Target sequence, the PurS subunit of bacterial phosphoribosylformylglycinamidine synthase: MRYNIRIAVERKKGVADPEGKTIFEALGRLGYEKVKSVRVAKLFDVVINAKNENEAKSVAEEISERVLSNPVIETFTILSISETGDGGNE

Starting binder, an antibody Fv: VH: EVQLVESGGGLVQPGGSLRLSCAASGFTLSDYTIHWVRQAPGKGLEWVASILPSEDLISYADSVKGRFTISADTSKNTAYLQMNSLRAEDTAVYYCARGPYSPYLFYMDYWGQGTLVTVSS VL: DIQMTQSPSSLSASVGDRVTITCRASQSNTYNLAWYQQKPGKAPKLLIYSVDKLQSGVPSRFSGSRSGTDFTLTISSLQPEDFATYYCQQFDYSNSIKITFGQGTKVEIK

This is the structural model for those sequences.
Amino acid sequence: MRYNIRIAVERKKGVADPEGKTIFEALGRLGYEKVKSVRVAKLFDVVINAKNENEAKSVAEEISERVLSNPVIETFTILSISETGDGGNE
Amino acid sequence: EVQLVESGGGLVQPGGSLRLSCAASGFTLSDYTIHWVRQAPGKGLEWVASILPSEDLISYADSVKGRFTISADTSKNTAYLQMNSLRAEDTAVYYCARGPYSPYLFYMDYWGQGTLVTVSS
Amino acid sequence: DIQMTQSPSSLSASVGDRVTITCRASQSNTYNLAWYQQKPGKAPKLLIYSVDKLQSGVPSRFSGSRSGTDFTLTISSLQPEDFATYYCQQFDYSNSIKITFGQGTKVEIK
């Protein structure tokens, strides 16, 4: 079965966010002074073939820790798991 | 020891105002999300507002938006709920609760004892 | 908005019984869910977070699971101290960030 899994990867507390800072400063220069902060995170939509949701979750957790995030400076959160219903013609 | 202590509840007339305080100890307030959750007498739990102080990230329930303001003073390790234009349906025990640093996880691992707000003529 | 429907609204069970409480989400895109226990006159206590993770200090007789939009809290062997009201809790970030509690399930000991 195919599973769509949405994963957020964000920096840990205290880790610099230079992209967020650059965007925030640019917004200030453009006159958007009501914007008080900007924080950037990565969003991953992955498709995993697995026999059930528990297997799909386990694979998602493993790749999130080993590949999608740097666990020294980032954390990951699984936001959703859904079966696509397209199990293919197989 | 992680503790949260609410104060500022009381009896107020409709249209009045109250300010609730949530004093935190055993942890640094700005490292966590702080929530206000209320419970009307004999009823279930209702989320009111949340703040992640380090990111100035604030959310409100529709029922209180425009009337209530959540804030934090990190120098006093205290969160606040300013409640204006109070209505009878705001009568409840108000809890403050702590959640993780992530804006994607909203579970609440430590709760205060609650403070009662009664809105009655 | 995501609606959480708990069932049953109340139940009676004997010490030692296996008890199951269900929360159903109105939308299939919800994943993270927490379970709380509340005794009369006390603040809620976190039991389970992120669907199936046991909070520190919570007895191992409590467990959580998910199947589609159905989330289940199970007490494998009910104890006298488990007499309480149980709430599920989820947040909706699909359109706007909102936190939603189920309406509660009261567990009474026979």

The site centres on target strands carrying Ala8, Glu10 and Thr77 through Ile81. Around them lie Lys13, Ser37 and Arg39 in loops, and the helical residues Glu53, Lys57 and Glu61. Binder residues are marked VH or VL, and unmarked residues belong to the target. Numbering runs sequentially along each chain.

All structures and binding changes here come from computational prediction, with nothing measured in the lab. Each candidate is built on the current lead, initially the starting Fv, and compared with it.

## Candidate 1

What happens with VH Asp31→Gln, VH Glu55→Asp and VL Tyr31→Asp? VH Asp31 forms a salt bridge with Lys13, and VH Glu55 contacts Ser37 and Arg39. VL Tyr31 hydrogen-bonds to Lys57 and rests against it, Ile78, Ser80 and Ile81.

Prediction: The candidate ranks lower and has no reliable placement on the target. Losing a charge pair and a broad aromatic contact could both contribute.

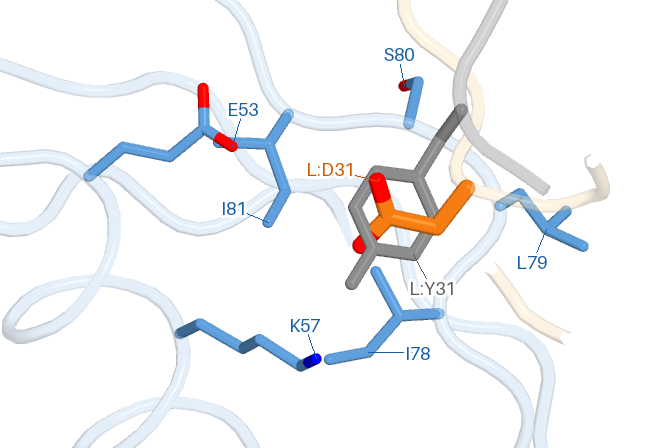
VL Tyr31→Asp overlaid on the earlier pose near Lys57, Ile78 and Ile81, with the old side chain gray, the new one orange and target residues blue. Here and below, any dashes link polar atoms that lie close in one sampled model; a bond that most other predictions lack is treated as absent in the text.

## Candidate 2

How do VH Glu55→Gly, VH Tyr104→Ser and VL Tyr93→Leu fare? VH Glu55 meets Ser37 and Arg39, while VH Tyr104, in CDR-H3, covers Ala8, Glu10 and Leu79. VL Tyr93 touches Leu79 and hydrogen-bonds to its backbone.

Prediction: The trio scores below the current lead. Its contacts are uncertain, but removing both rings may leave Leu79 poorly covered.

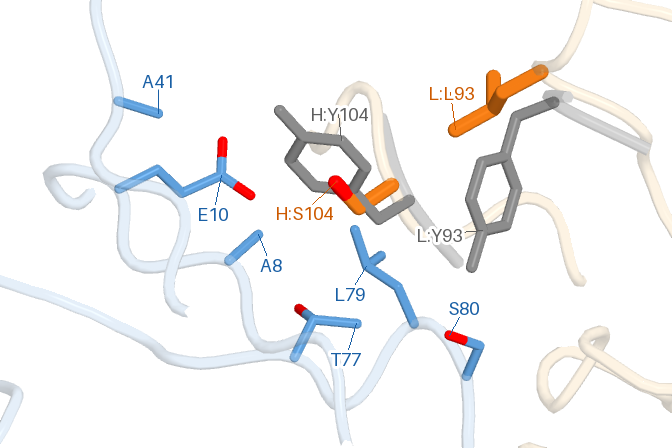
VH Tyr104→Ser and VL Tyr93→Leu beside Ala8, Glu10 and Leu79.

## Candidate 3

What about VH Glu55→Asp, VH Leu105→Tyr and VL Tyr31→Glu? The original residues lie against Arg39, Thr77 and the patch around Lys57 and Ile78, respectively.

Prediction: Predicted affinity decreases, and no dependable pose emerges. Glutamate could in principle pair with Lys57, but it is probably a poor substitute for a ring beside isoleucines.

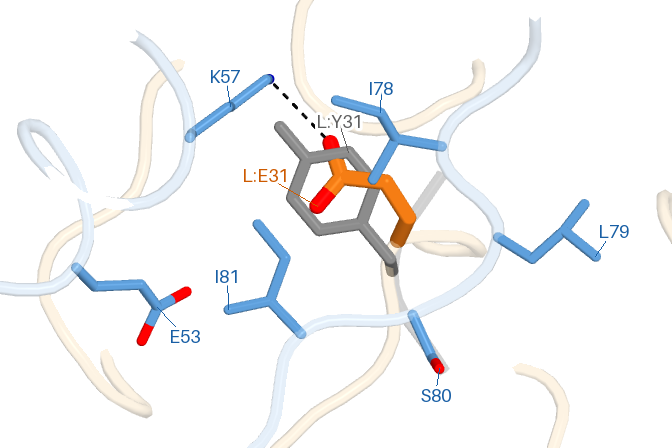
VL Tyr31→Glu beside Lys57, Ile78 and Ile81.

## Candidate 4

What follows from VH Thr33→Asn in CDR-H1 and VH Ser54→Asp in CDR-H2? Neither original residue touches the target consistently.

Prediction: The pair scores above the starting Fv and becomes the current lead. VH Asp54 forms a salt bridge with Lys13, a plausible source of the gain, while VH Asn33 makes no lasting contact.

Salt bridges also appear from VH Glu55 to Arg39 and from VH Asp56 to Lys36, and VH Pro103 meets Glu10. Hydrogen bonds to Ser37, Glu10 and Leu79 drop out.

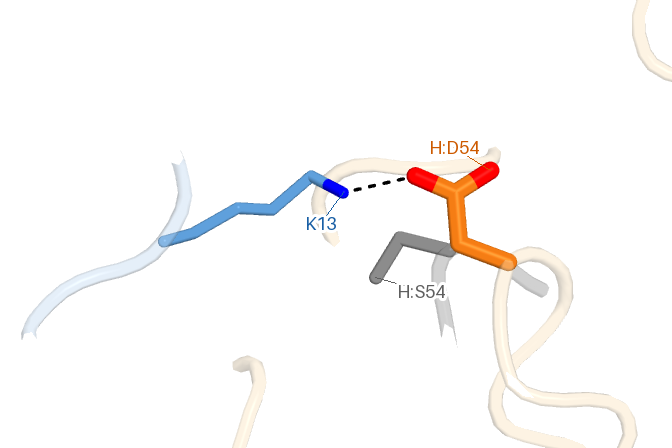
VH Ser54→Asp beside Lys13.

## Candidate 5

Where do VH Ser102→Leu, VH Leu105→Pro and VL Asn32→Asp take the design? VH Ser102 grazes Glu10, VH Leu105 rests on Thr77, and VL Asn32 hydrogen-bonds to the Ile78 backbone.

Prediction: The combination is predicted to be very damaging and cannot be placed with confidence. Proline may distort CDR-H3, and aspartate lacks the side-chain hydrogen-bond donor of asparagine.

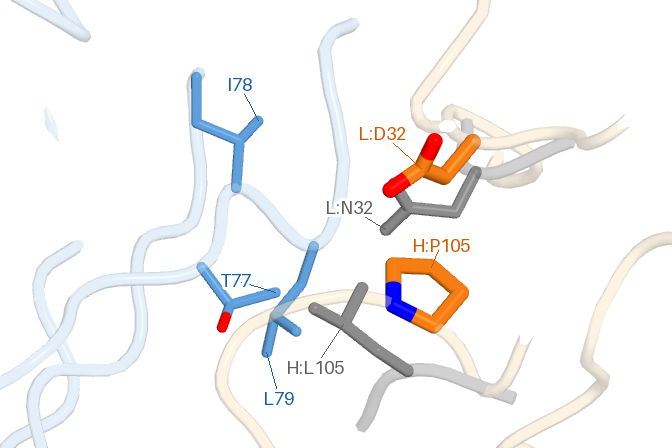
VL Asn32→Asp and VH Leu105→Pro overlaid on the earlier pose near Thr77, Ile78 and Leu79.

## Candidate 6

How does VH Ser102→Asp fare alongside VH Leu105→Phe? The serine lightly touches Glu10, and the leucine contacts Thr77.

Prediction: This candidate ranks far lower, with no trustworthy pose. The new acid may repel Glu10, and the ring may fit poorly at Thr77.

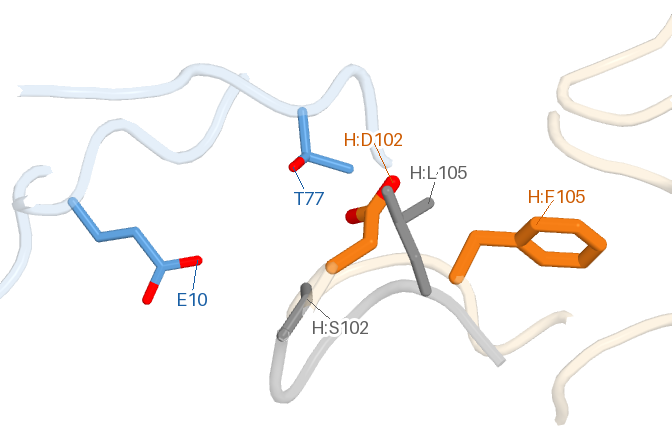
VH Ser102→Asp and VH Leu105→Phe overlaid on the earlier pose near Glu10 and Thr77.

## Candidate 7

What is the effect of VH Ser30→Phe, VL Asn32→Glu and VL Tyr93→Ile? In the current lead, these positions respectively brush Lys13, hydrogen-bond to the Ile78 backbone and lean on Leu79.

Prediction: The set is predicted to be harmful. Its geometry is unresolved, though glutamate may be unable to reproduce the backbone hydrogen bond.

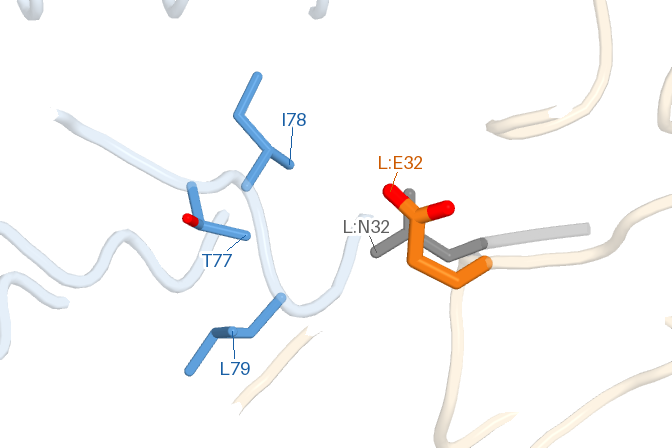
VL Asn32→Glu beside Thr77, Ile78 and Leu79.

## Candidate 8

What if VH Tyr104→Glu accompanies VL Ser50→Thr? The tyrosine covers Ala8, Glu10 and Leu79, while the CDR-L2 serine just reaches Lys57.

Prediction: The pair scores below the current lead and has no clear binding mode. An acid is probably ill suited to a partly nonpolar patch that already holds Glu10.

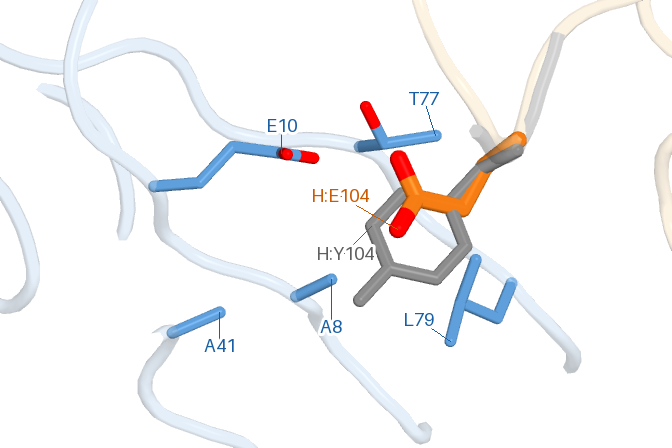
VH Tyr104→Glu beside Ala8, Glu10 and Leu79.

## Candidate 9

How do VH Ser30→Arg, VH Tyr104→Ile and VL Tyr93→Asn compare? The serine skims Lys13. Both tyrosines touch Leu79, and VH Tyr104 also meets Ala8 and Glu10.

Prediction: Predicted affinity decreases sharply. Without a reliable pose, lost aromatic packing and repulsion between arginine and Lys13 remain only possibilities.

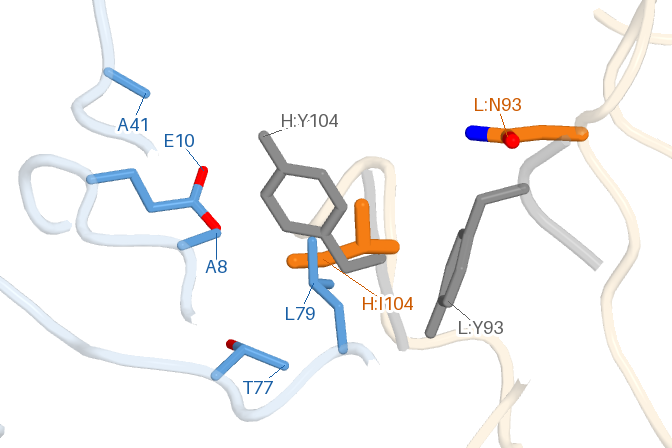
VH Tyr104→Ile and VL Tyr93→Asn beside Ala8, Glu10 and Leu79.

## Candidate 10

What comes of VH Asp56→Tyr, VH Pro103→Leu and VH Tyr104→Phe? The aspartate pairs with Lys36, the proline touches Glu10, and the tyrosine covers Ala8, Glu10 and Leu79.

Prediction: The candidate ranks higher, and all three mutations carry forward. VH Phe104 keeps the old contacts and adds Ala41 and Thr77. VH Leu103 makes a backbone hydrogen bond to Glu10 and lies against Arg39. VH Tyr56 gives up the salt bridge, while VH Tyr101 gains contacts with Lys12 and Arg39.

A ring without its hydroxyl may settle better onto the strands, although no single mutation can take the credit.

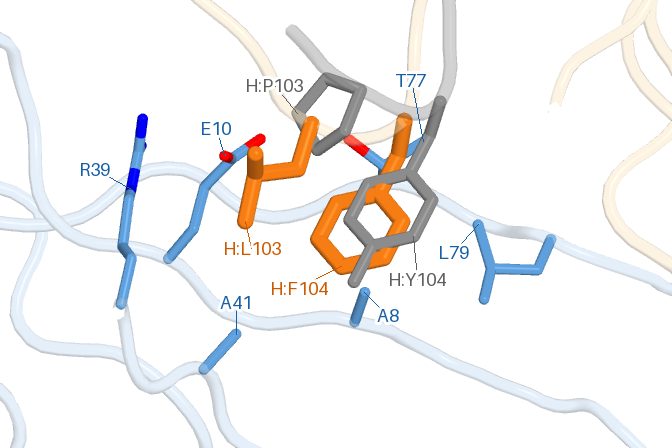
VH Tyr104→Phe and VH Pro103→Leu among Ala8, Glu10, Arg39, Ala41, Thr77 and Leu79.

## Candidate 11

What happens with VH Pro53→Ile, VH Glu55→Asp and VH Met108→Phe? Only the glutamate steadily engages the target, through a backbone hydrogen bond to Ser37 plus packing and a salt bridge with Arg39.

Prediction: The set is predicted to be advantageous and becomes the current lead. VH Asp55 keeps both polar links but not the packing, and the other two new residues make no regular contact. VH Asp54 settles against Lys13 and VH Tyr56 against Lys36, while VH Tyr101 loses its Lys12 contact and its hydrogen bond to Arg39. A subtle reshaping of CDR-H2 may explain the gain.

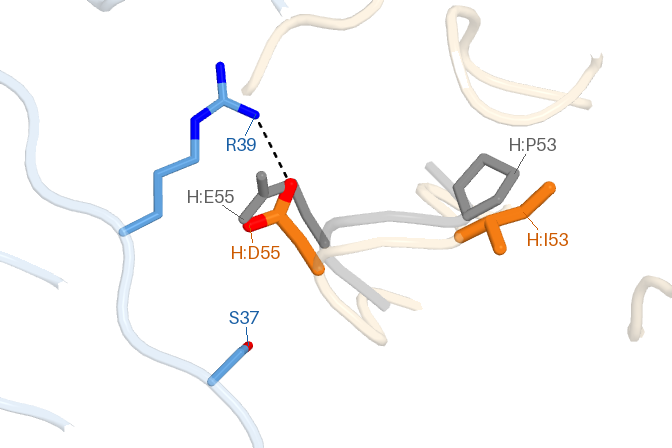
VH Glu55→Asp and VH Pro53→Ile with Ser37 and Arg39.

## Candidate 12

How do VL Thr30→Ser and VL Tyr93→Phe fare? The threonine has no consistent partner, and the tyrosine lies on Leu79.

Prediction: Predicted affinity is about unchanged, so the current lead stays. VL Ser30 grazes Leu79 and VL Phe93 loses steady contact, suggesting that this packing contributes little here.

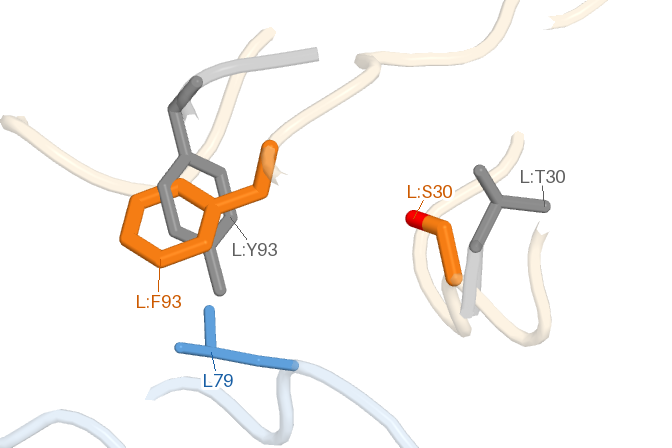
VL Tyr93→Phe and VL Thr30→Ser near Leu79.

## Candidate 13

What about VH Asp54→Arg, VH Phe104→Leu and VL Tyr93→Ala? The aspartate pairs with Lys13, the phenylalanine spans Ala8, Glu10, Ala41, Thr77 and Leu79, and the tyrosine touches Leu79.

Prediction: The trio scores far below the current lead. VH Arg54 only brushes Ser37, VH Leu104 retains just Ala8 and Glu10, and VL Ala93 loses its contact. Charge reversal and reduced packing probably both cost, even though VH Asp31 now pairs with Lys13.

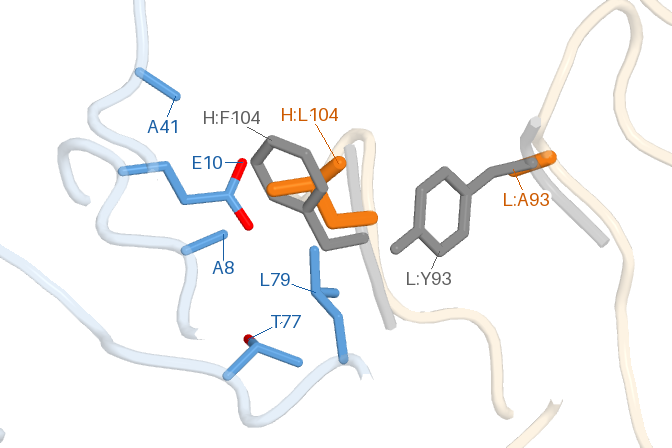
VH Phe104→Leu and VL Tyr93→Ala with Ala8, Glu10, Ala41, Thr77 and Leu79.

## Candidate 14

What follows from VH Phe104→Thr with VH Leu105→Phe? The existing ring covers the patch around Ala8 and Leu79, and the leucine meets Thr77.

Prediction: The pair ranks much lower. VH Thr104 touches Ala8 and hydrogen-bonds to Glu10 and Thr77, while VH Phe105 keeps the Thr77 contact. Apparently, new hydrogen bonds and a neighbouring ring cannot replace the original aromatic cover.

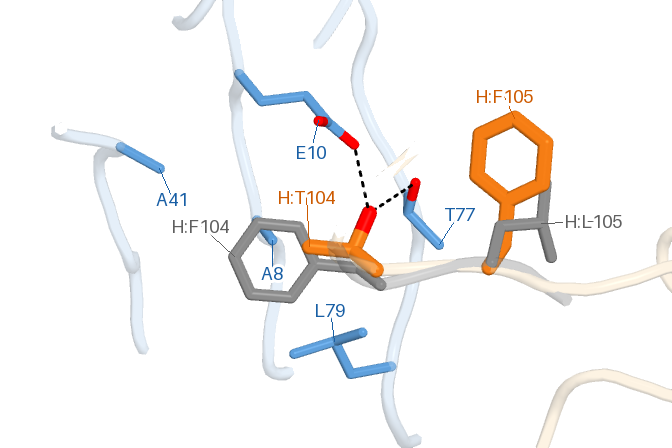
VH Phe104→Thr and VH Leu105→Phe beside Ala8, Glu10 and Thr77.

## Candidate 15

What is the effect of VH Phe106→Tyr, VL Asn29→Val and VL Tyr93→Phe? The phenylalanine has no steady target partner, the asparagine skims Leu79 and Ser80, and the tyrosine rests on Leu79.

Prediction: The mutations are predicted to be tolerated, with no clear gain, and are not kept. Contacts stay much the same, again suggesting that the hydroxyl of VL Tyr93 is dispensable.

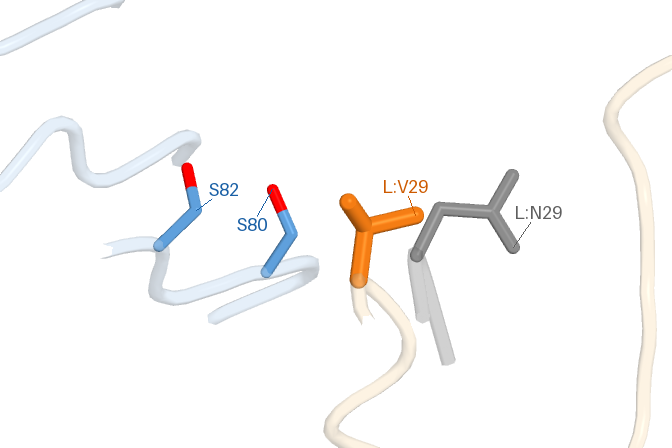
VL Asn29→Val near Ser80 and Ser82.

## Candidate 16

How do VH Asp54→Leu, VH Leu103→Met and VL Tyr31→His compare? VH Asp54 pairs with Lys13, and VH Leu103 contacts Glu10 and Arg39. VL Tyr31 lies against Lys57, Ile78 and Ile81, hydrogen-bonding to the lysine.

Prediction: Predicted affinity decreases. All three positions keep their packing, but the VH position 54 salt bridge and the VL position 31 hydrogen bond disappear. Either loss may matter, despite a new salt bridge from VH Asp31 to Lys13.

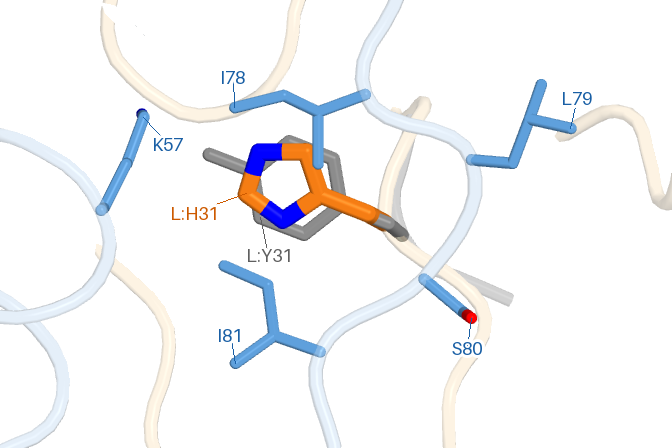
VL Tyr31→His beside Lys57, Ile78 and Ile81.

## Candidate 17

What comes of VH Leu103→Phe, VL Thr30→Ser and VL Ile97→Pro? The leucine touches Arg39 and makes a backbone hydrogen bond to Glu10. Neither VL residue contacts the target consistently.

Prediction: This candidate scores above the current lead and replaces it. VH Phe103 keeps both interactions, VL Ser30 grazes Leu79, and VL Pro97 has no lasting contact. VL Asn29 gains a hydrogen bond to Ser82, while those from VL Tyr31 to Lys57 and VL Asn32 to Ile78 vanish. An aromatic face may suit Arg39, but the contacts do not clearly explain the gain.

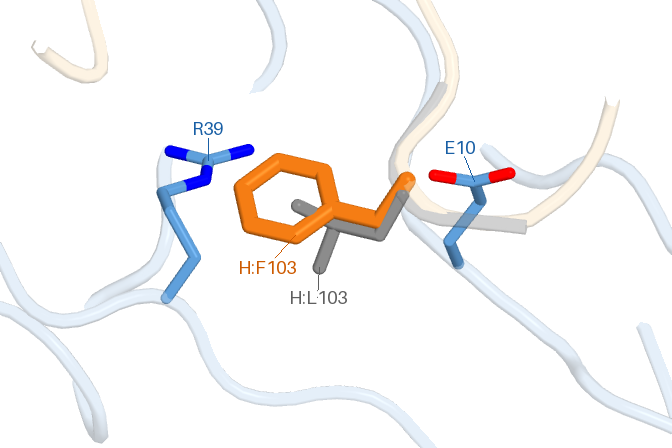
VH Leu103→Phe beside Glu10 and Arg39.

## Candidate 18

What if VH Asp55→Phe joins VH Ser102→His? The aspartate forms a salt bridge with Arg39, and the serine now hydrogen-bonds to Glu10.

Prediction: The pair is predicted to be strongly harmful. VH Phe55 rests on Arg39 without a charge pair, and VH His102 only brushes Glu10 and Thr75. VH Phe103 also loses Arg39, and VH Phe104 loses Thr77. The bulkier residues probably disturb neighbouring packing as well as removing polar links.

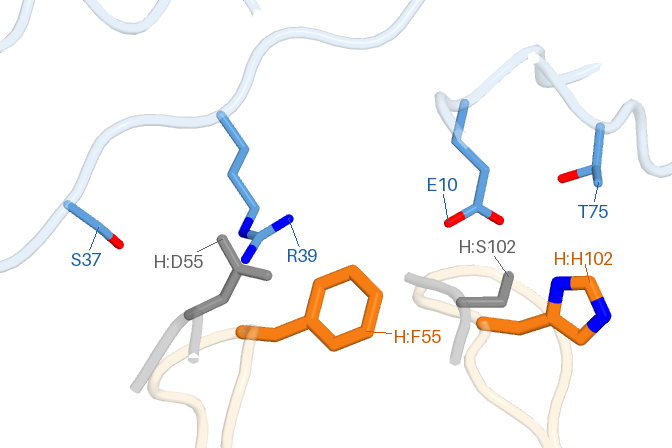
VH Asp55→Phe and VH Ser102→His with Glu10, Ser37, Arg39 and Thr75.

## What does this target want from a binder?

Candidate 17 is the best overall, ranking far higher than the starting Fv, with a confidently predicted interface.

Its sequence: VH: EVQLVESGGGLVQPGGSLRLSCAASGFTLSDYNIHWVRQAPGKGLEWVASILIDDYLISYADSVKGRFTISADTSKNTAYLQMNSLRAEDTAVYYCARGPYSFFLFYFDYWGQGTLVTVSS VL: DIQMTQSPSSLSASVGDRVTITCRASQSNSYNLAWYQQKPGKAPKLLIYSVDKLQSGVPSRFSGSRSGTDFTLTISSLQPEDFATYYCQQFDYSNSPKITFGQGTKVEIK

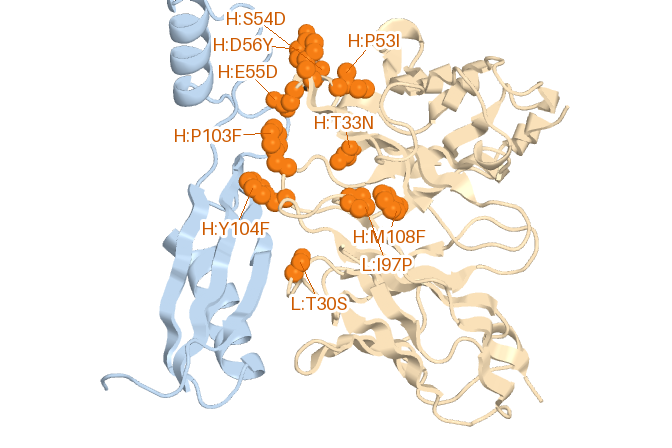
The final complex, with the target pale blue, the binder pale orange and side chains that differ from the start as orange spheres.

The predictions favor aromatic cover over the target's strands. VH Phe104 spans Ala8, Glu10, Ala41, Thr77 and Leu79, flanked by VH Phe103 on Arg39 and VH Leu105 on Thr77. VL Tyr31 covers Lys57, Ile78 and Ile81 and makes a backbone hydrogen bond with Leu79. Small, polar VH Ser102 bonds to Glu10, as VL Asn29 does to Ser82.

Around this centre, they favor complementary charges: VH Asp54 for Lys13 and VH Asp55 for Arg39, with VH Tyr56 alongside on Lys36. VL Asp52, VL Lys53 and VL Arg66 pair with Lys57, Glu61 and Glu53, respectively, although no candidate tests them.

The predictions argue against nonaromatic residues at VH position 104, removing the acids at VH positions 54 and 55, and the replacements tried for VH Ser102, VH Leu105, VL Tyr31 and VL Asn32. VL position 93 tolerates phenylalanine, while its nonaromatic replacements appear only in lower-ranking candidates. Because every candidate combines mutations, these preferences are inferences, with the most consistent support for an aromatic ring at VH position 104.